# Reshaping a nanobody against a bacterial CYTH domain

The starting design is a 122-residue nanobody (VHH) modeled against a bacterial CYTH domain-containing protein. Every structure and effect reported here comes from computational prediction, not measurement. Numbering is sequential along each chain and follows no antibody scheme.

Target: MGLEIERKFLVNHTLWQPSDNGILYRQGYIYTHNGNTVRVRIAGNKGYLTLKGKTKGSVRSEFEYEIPLDDAGEMLDTLCDRPLIEKIRFKQKIGELTWEIDNFLGENQGLTLAEVELKNENQKVILPSWVTEEVTHDRRYYNSNLAKNPYSKW

Starting design: QVQLQESGGGLVQPGGSLTLSCAASGYTRNIYSYGWFRQAPGKENEGVAAIFTRNGKTTYADSVKGRFTISRDNAKDTVYLRMNSLKPEDTAIYYCASWKVDYAAVTPKKYWGQGTQVTVSS

Predicted complex (target, then binder):
Amino acid sequence: MGLEIERKFLVNHTLWQPSDNGILYRQGYIYTHNGNTVRVRIAGNKGYLTLKGKTKGSVRSEFEYEIPLDDAGEMLDTLCDRPLIEKIRFKQKIGELTWEIDNFLGENQGLTLAEVELKNENQKVILPSWVTEEVTHDRRYYNSNLAKNPYSKW
Amino acid sequence: QVQLQESGGGLVQPGGSLTLSCAASGYTRNIYSYGWFRQAPGKENEGVAAIFTRNGKTTYADSVKGRFTISRDNAKDTVYLRMNSLKPEDTAIYYCASWKVDYAAVTPKKYWGQGTQVTVSS
């Protein structure tokens, strides 16, 4: 059981220079209702099942479990809504914070988002130069909503 | 794997224009974006422009927005950078880069060209 406190930002893909160590993510949603989600994800060679609760401010409950890779593959193929989300996730430490930068692929290509997970809601964040605007509360940029209404359709 | 070859650099007066080309060859499948980068003497490599292969969307550094245009031709293996209203500050070696997804290794791959010199001087 756990809480997730995040801030989310748009990224200028030209200004942010990705490293060579990005990881391919493929993910889909079995359930989305009243802000709750059930998500299956393959990140590199590992599968995950993640349950997230409703967002309150910058906070939402998150429960994540590693699952067998073959099970994750079958769940993505048979239980998730289509299309899947595909993205490359990069991690970059700036100060004490680890930023996760996602280059989206497929139907969401053209979108680069950065997230930073915080210890508490009041932690100050020094914004890198490649951040353009904060979208923490813009539901269009939620991955569960990008799965239903991809960037290509905006 | 992927080879990138730049051309079109040269000497130009301030206010002038140049168009750079980048020809991609080899295994170009799964390239999801191309970019132009530049490195001036004594400075860090910096991004100039990028283009996504699926939908043609572009991004630019603020310093070149409105003056430079990245584009990709219908053959999809050549990327251009049209540079207008050139300034002495644009003097640099310009590099083409590509980003490719390697689905077997589940990692991205980045490929660089050799670079082409652009000099803006009166």

The binder's CDR2 lies along the target's helical His13 and Thr14 and the loop around Gln109. CDR3 reaches across strand residues Leu24, Glu86, Ile88 and Phe90, while CDR1 touches His13, Ile88 and Leu105. This design is the first running best.

## Step 1: N55S and T59V

As long as N55S and T59V are included, the binder is predicted to fall far below the running best. In CDR2, Asn55 hydrogen-bonds to the backbone of target Gln109, and Thr59 makes three hydrogen bonds with target Thr14. The variant has no reliable pose. Serine has a shorter reach and valine lacks threonine's hydroxyl, so either could be responsible. Both are dropped.

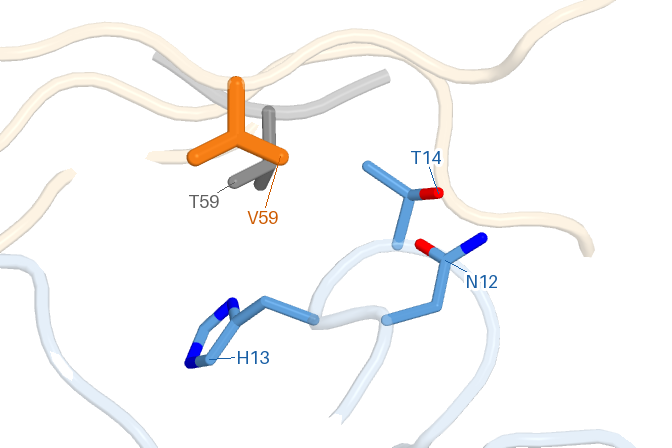
T59V beside target Asn12, His13 and Thr14, with the old side chain gray, the new one orange and target residues blue. Dashes in these pictures mark polar contacts in a single prediction; only those that persist from model to model count as bonds in the text.

## Step 2: Y32N and V101Y

Modeled here are Y32N and V101Y, which together appear to impair binding severely. Tyr32 in CDR1 rests on target Ile88 and Leu105, and Val101 in CDR3 on Leu24 and Leu105. The model cannot place the variant with confidence. Removing one ring and adding another may spoil the fit around Leu105, and neither change is kept.

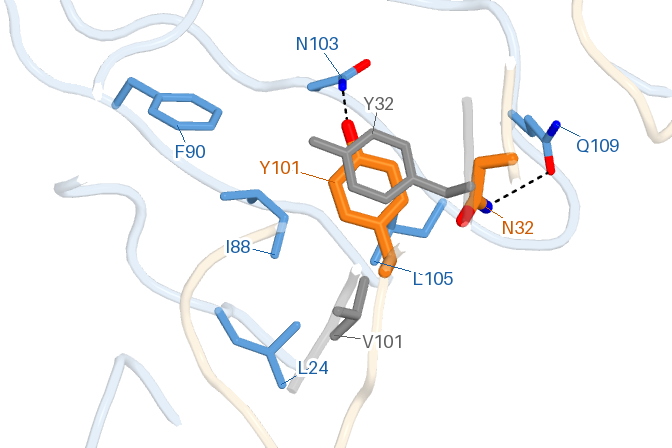
Y32N and V101Y near target Leu24, Ile88 and Leu105.

## Step 3: S33I and F52W

Were the binder to take on S33I and F52W, the predicted result would be improved binding. At CDR1 position 33, isoleucine trades serine's hydrogen bond to target His13 for packing against it. In CDR2, tryptophan keeps phenylalanine's contacts with target His13, Gln109 and Gly110.

The larger side chains may cover His13 better, though their contributions cannot be separated. Binder Tyr32 loses target Ile88, and Val101 loses Leu24. Both changes enter the running best.

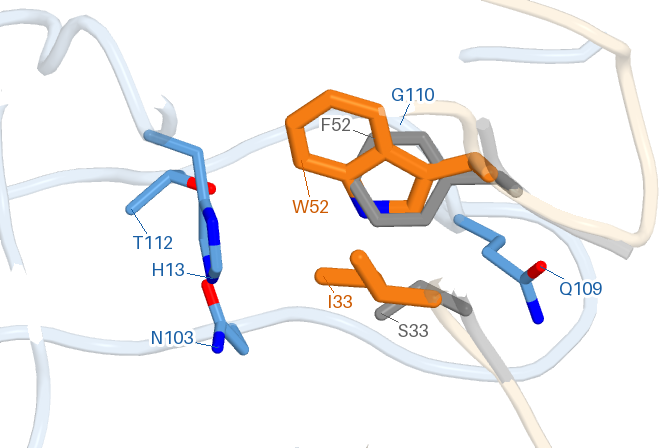
S33I and F52W around target His13, Gln109 and Gly110.

## Step 4: Y32F

The predicted outcome of Y32F is a large loss of binding. Binder Tyr32 lies against target Leu105, and phenylalanine removes only its hydroxyl, yet no dependable pose emerges. The hydroxyl seems to matter, although that packing contact does not explain why. Tyrosine stays.

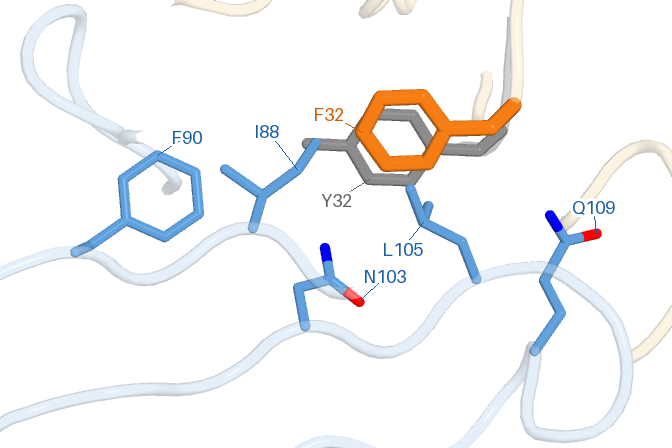
Y32F near target Ile88, Asn103 and Leu105.

## Step 5: K110R

If K110R is engineered into this binder, the target is expected to find it an essentially unchanged partner. Lys110 in CDR3 now only grazes target Pro18 and Asp20. Arginine hydrogen-bonds to the Pro18 backbone and forms a salt bridge with Asp20. Such bonds may earn little where water competes for them, and the change is not adopted.

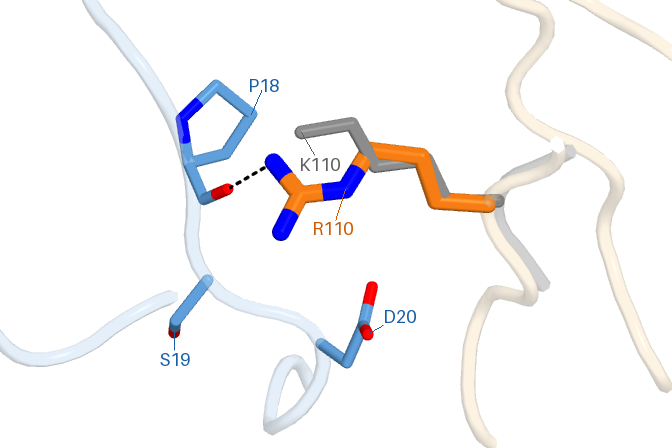
K110R beside target Pro18, Ser19 and Asp20.

## Step 6: V106A

Taken alone, V106A is predicted to bind more tightly than the running best. Both valine and alanine at this CDR3 position pair backbone to backbone with target Leu24 and sit against Gly44. The unchanged contacts do not explain the gain, though a smaller side chain may fit more easily beside the strand. Ala106 is carried forward.

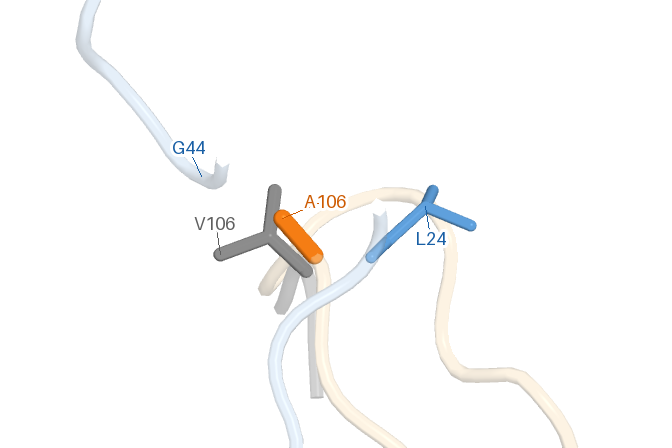
V106A next to target Leu24 and Gly44.

## Step 7: Y32S

With Y32S included, the binder is expected to underperform the running best by a wide margin. Serine offers a hydroxyl but lacks the ring that binder Tyr32 lays on target Leu105, and the pose becomes uncertain. Considered with phenylalanine, this suggests that neither ring nor hydroxyl is enough alone. The change is discarded.

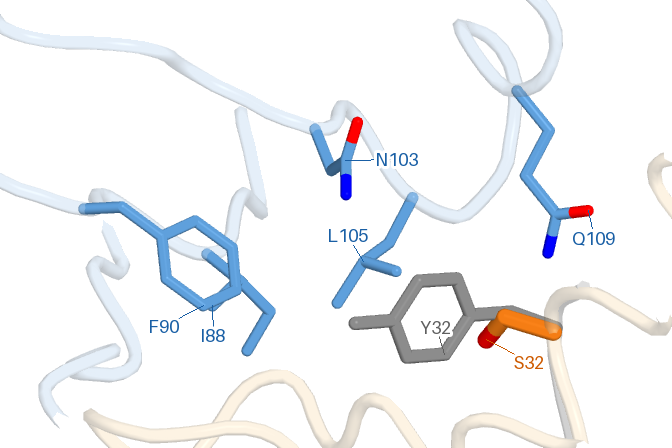
Y32S laid onto the earlier design's pose, near target Ile88, Asn103 and Leu105.

## Step 8: Y32N and T59N

This model combines Y32N and T59N, and they appear to weaken binding sharply. They replace the binder's ring on target Leu105 and its threonine bonded to target Thr14, leaving no trustworthy pose. The other losses at position 32 suggest that Y32N could suffice, so little is learned about T59N. Neither is retained.

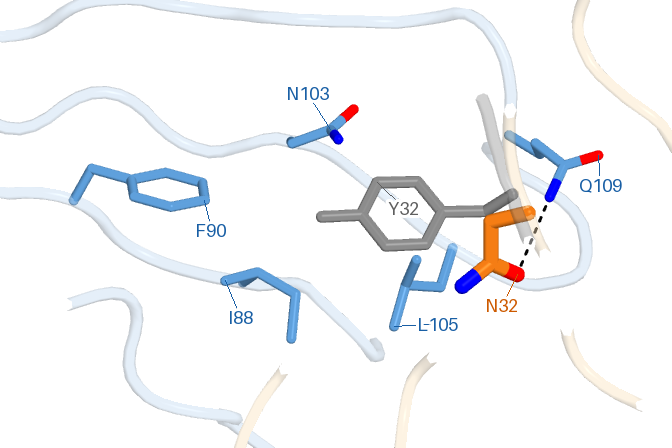
Y32N among target Ile88, Phe90, Asn103 and Leu105.

## Step 9: Y103L and T107P

Were the binder to adopt Y103L and T107P, a large loss of binding would be expected. In CDR3, Tyr103 covers target Leu24 and hydrogen-bonds to Glu86, while Thr107 only brushes Gly22 and Leu24. The variant cannot be placed reliably. Leucine cannot make the Glu86 bond, and proline might distort the backbone beside binder Ala106. The blame is unresolved, and both are dropped.

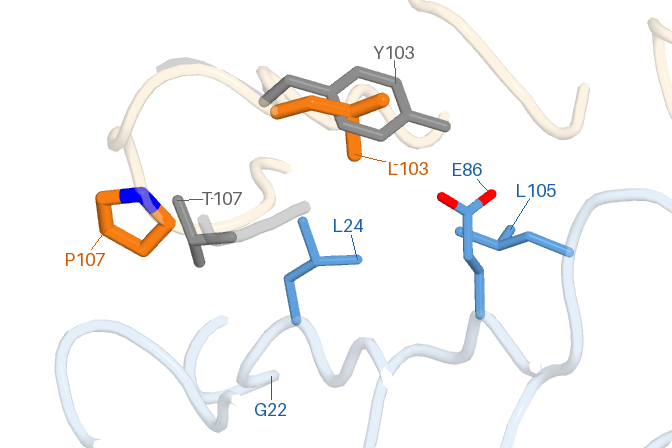
Y103L and T107P near target Gly22, Leu24 and Glu86.

## Step 10: Y32H

The computed outcome of Y32H is a steep drop in binding. Histidine is both aromatic and polar, but it is shorter than the binder tyrosine that meets target Leu105, and it yields no credible pose. The site seems to need tyrosine's particular size and polar tip, so Tyr32 remains.

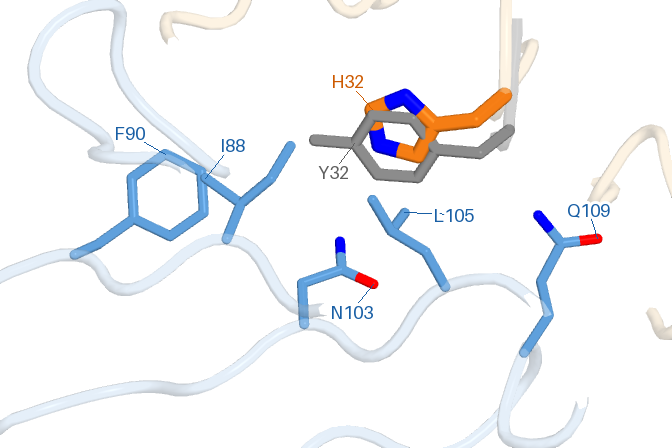
Y32H near target Asn103, Leu105 and Gln109.

## Step 11: W52L

If W52L is built in, the target is predicted to find the binder a much looser partner. Binder Trp52 spans target His13, Gln109 and Gly110, whereas leucine reaches only His13. Binder Arg54 loses its Gly106 contact and its backbone bond to Gln109, and Tyr32 shifts from target Leu105 to Gln109.

New contacts from binder Phe37 to Gln17 and Ala50 to His13 do not compensate. A broad aromatic side chain probably holds CDR2 across both helix and loop. Trp52 stays.

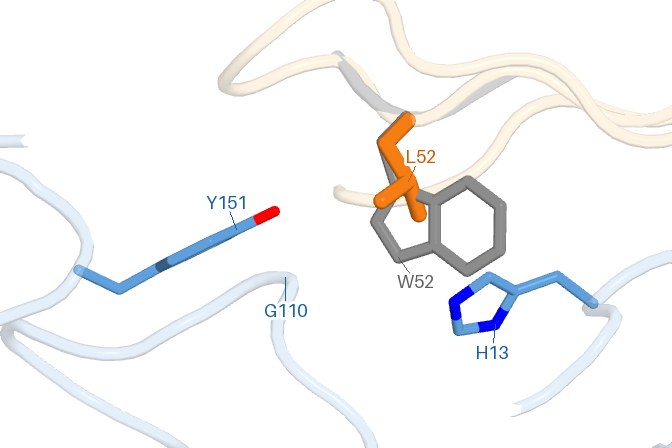
W52L near target His13, Gly110 and Tyr151, with the old binder laid onto the new pose.

## Step 12: T107V

On its own, T107V may well bind about as tightly as the running best, according to the model. Like threonine, valine at this CDR3 position only skims target Gly22 and Leu24, though binder Ala106 gains packing on Leu24. The hydroxyl appears dispensable in this pose. The running best keeps Thr107.

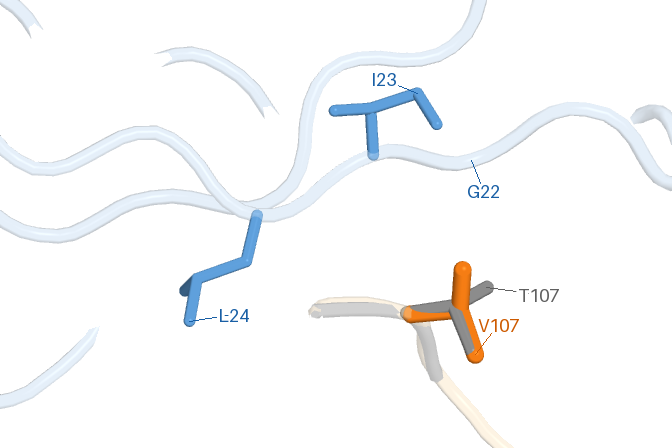
T107V beside target Gly22, Ile23 and Leu24.

## Step 13: P108N

As long as P108N is included, the binder is predicted to outbind the running best. Pro108 in CDR3 sits on target Gly22, Ile88 and Phe90. Asparagine keeps the latter two contacts and adds a backbone-to-backbone hydrogen bond with target Asn21, whose backbone also gains a bond from binder Thr107.

Replacing proline frees a backbone NH and relaxes the chain, which plausibly lets CDR3 pair with this loop. Asn108 joins the running best.

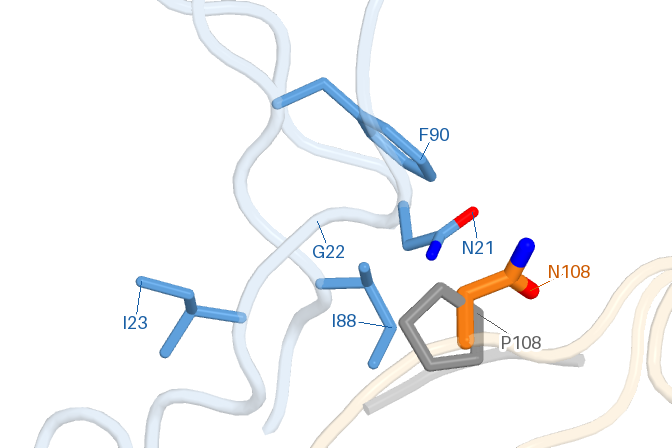
P108N among target Asn21, Gly22, Ile88 and Phe90.

## Step 14: N55L and T59D

The changes modeled are N55L and T59D, and they appear to impair binding. Binder Leu55 touches target Ser152 in place of asparagine's bond to the Gln109 backbone. Asp59 exchanges threonine's three bonds with target Thr14 for one to the His13 backbone.

Binder Asn45, Ala50 and Thr107 also lose bonds to target Gln17, Thr14 and Asn21, respectively. Gains from binder Tyr32 to Asn103, Phe37 to Gln17 and Asn108 to Gly22 do not offset this. Losing the Thr14 network is a plausible cause, but neither change is isolated, and neither is kept.

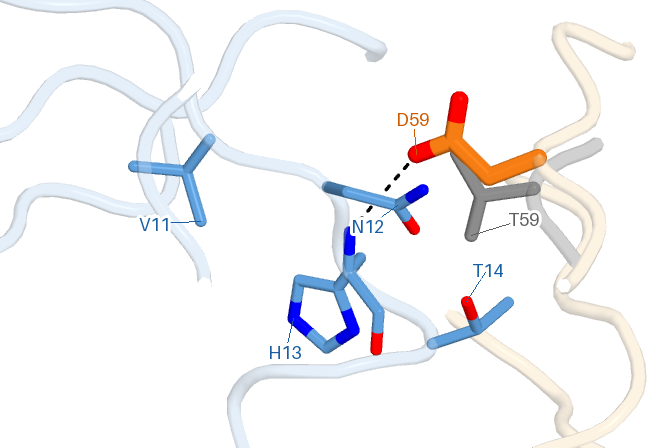
T59D beside target Asn12, His13 and Thr14.

## Step 15: R54Y

Were the binder to take on R54Y, binding would be predicted to stay about the same. Arg54 in CDR2 lies along target Gly106, Glu107 and Gln109, with a salt bridge to Glu107 and a backbone bond to Gln109. Tyrosine gives up both bonds and packs against Glu107, Gln109 and Ser152. The salt bridge therefore seems replaceable by ring packing. Arg54 is retained.

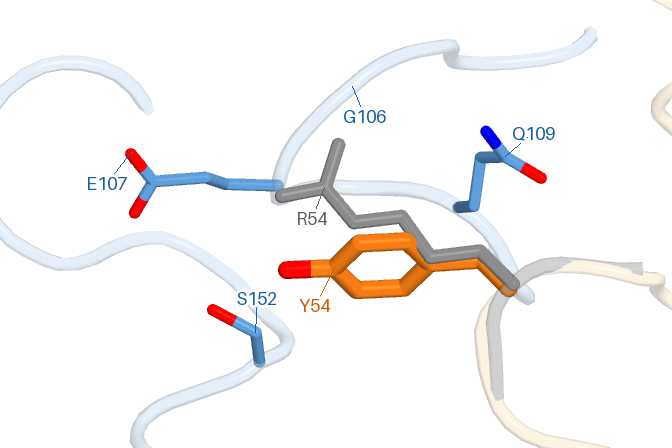
R54Y near target Gly106, Glu107, Gln109 and Ser152.

## Step 16: N108F

The predicted outcome of N108F is a loss of binding. Phenylalanine keeps binder Asn108's contacts with target Ile88 and Phe90 and adds Asp20 and Gly22, while binder Tyr32 gains a hydrogen bond to Asn103. However, binder positions 107 and 108 both lose their bonds to the target's Asn21 backbone. A free NH is apparently not enough, as the bulky ring may push the loops out of register. Asn108 stays.

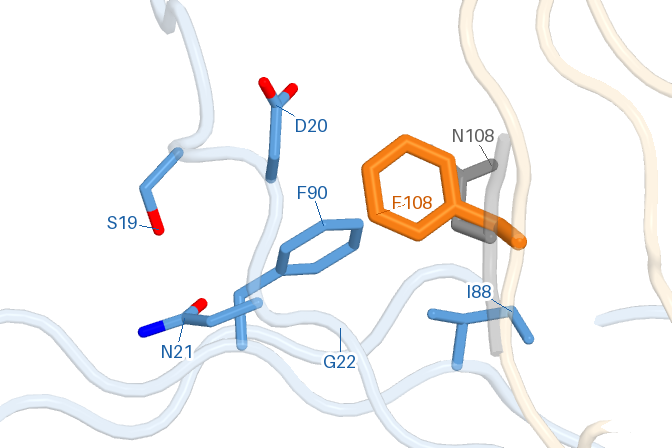
N108F among target Asp20, Asn21, Gly22, Ile88 and Phe90.

## The overall best design

The best design carries S33I, F52W, V106A and P108N. It has a confidently modeled interface and is predicted to bind far better than the start.

Final design: QVQLQESGGGLVQPGGSLTLSCAASGYTRNIYIYGWFRQAPGKENEGVAAIWTRNGKTTYADSVKGRFTISRDNAKDTVYLRMNSLKPEDTAIYYCASWKVDYAAATNKKYWGQGTQVTVSS

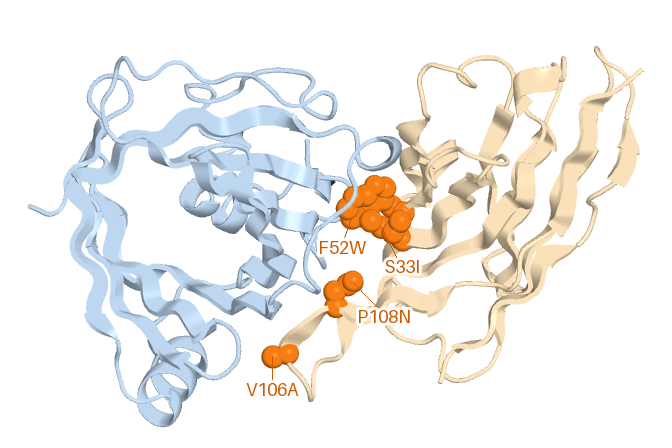
The final complex, with the target pale blue, the binder pale orange and side chains that differ from the start as orange spheres.

## What this target wants from a binder

The predictions favor tyrosine at binder position 32, against target Asn103 and Leu105; phenylalanine, serine and histidine each cost the pose. Around target His13, they favor a broad aromatic at 52, with Trp52 and Ile33 the best pairing tried and leucine at 52 to be avoided.

In CDR3, they favor a small alanine at 106 and asparagine over proline or phenylalanine at 108, with backbone bonds to target Leu24 and Asn21. Binder Thr59 on target Thr14, Asn55 on Gln109, Val101 on Leu105 and Tyr103 on Glu86 are worth preserving, although each was changed only in a pair.

Binder positions 54, 107 and 110 tolerate the single changes tried. In these models, an extra salt bridge or more contacts is no guarantee of a gain, and bulk that displaces backbone hydrogen bonds is best avoided.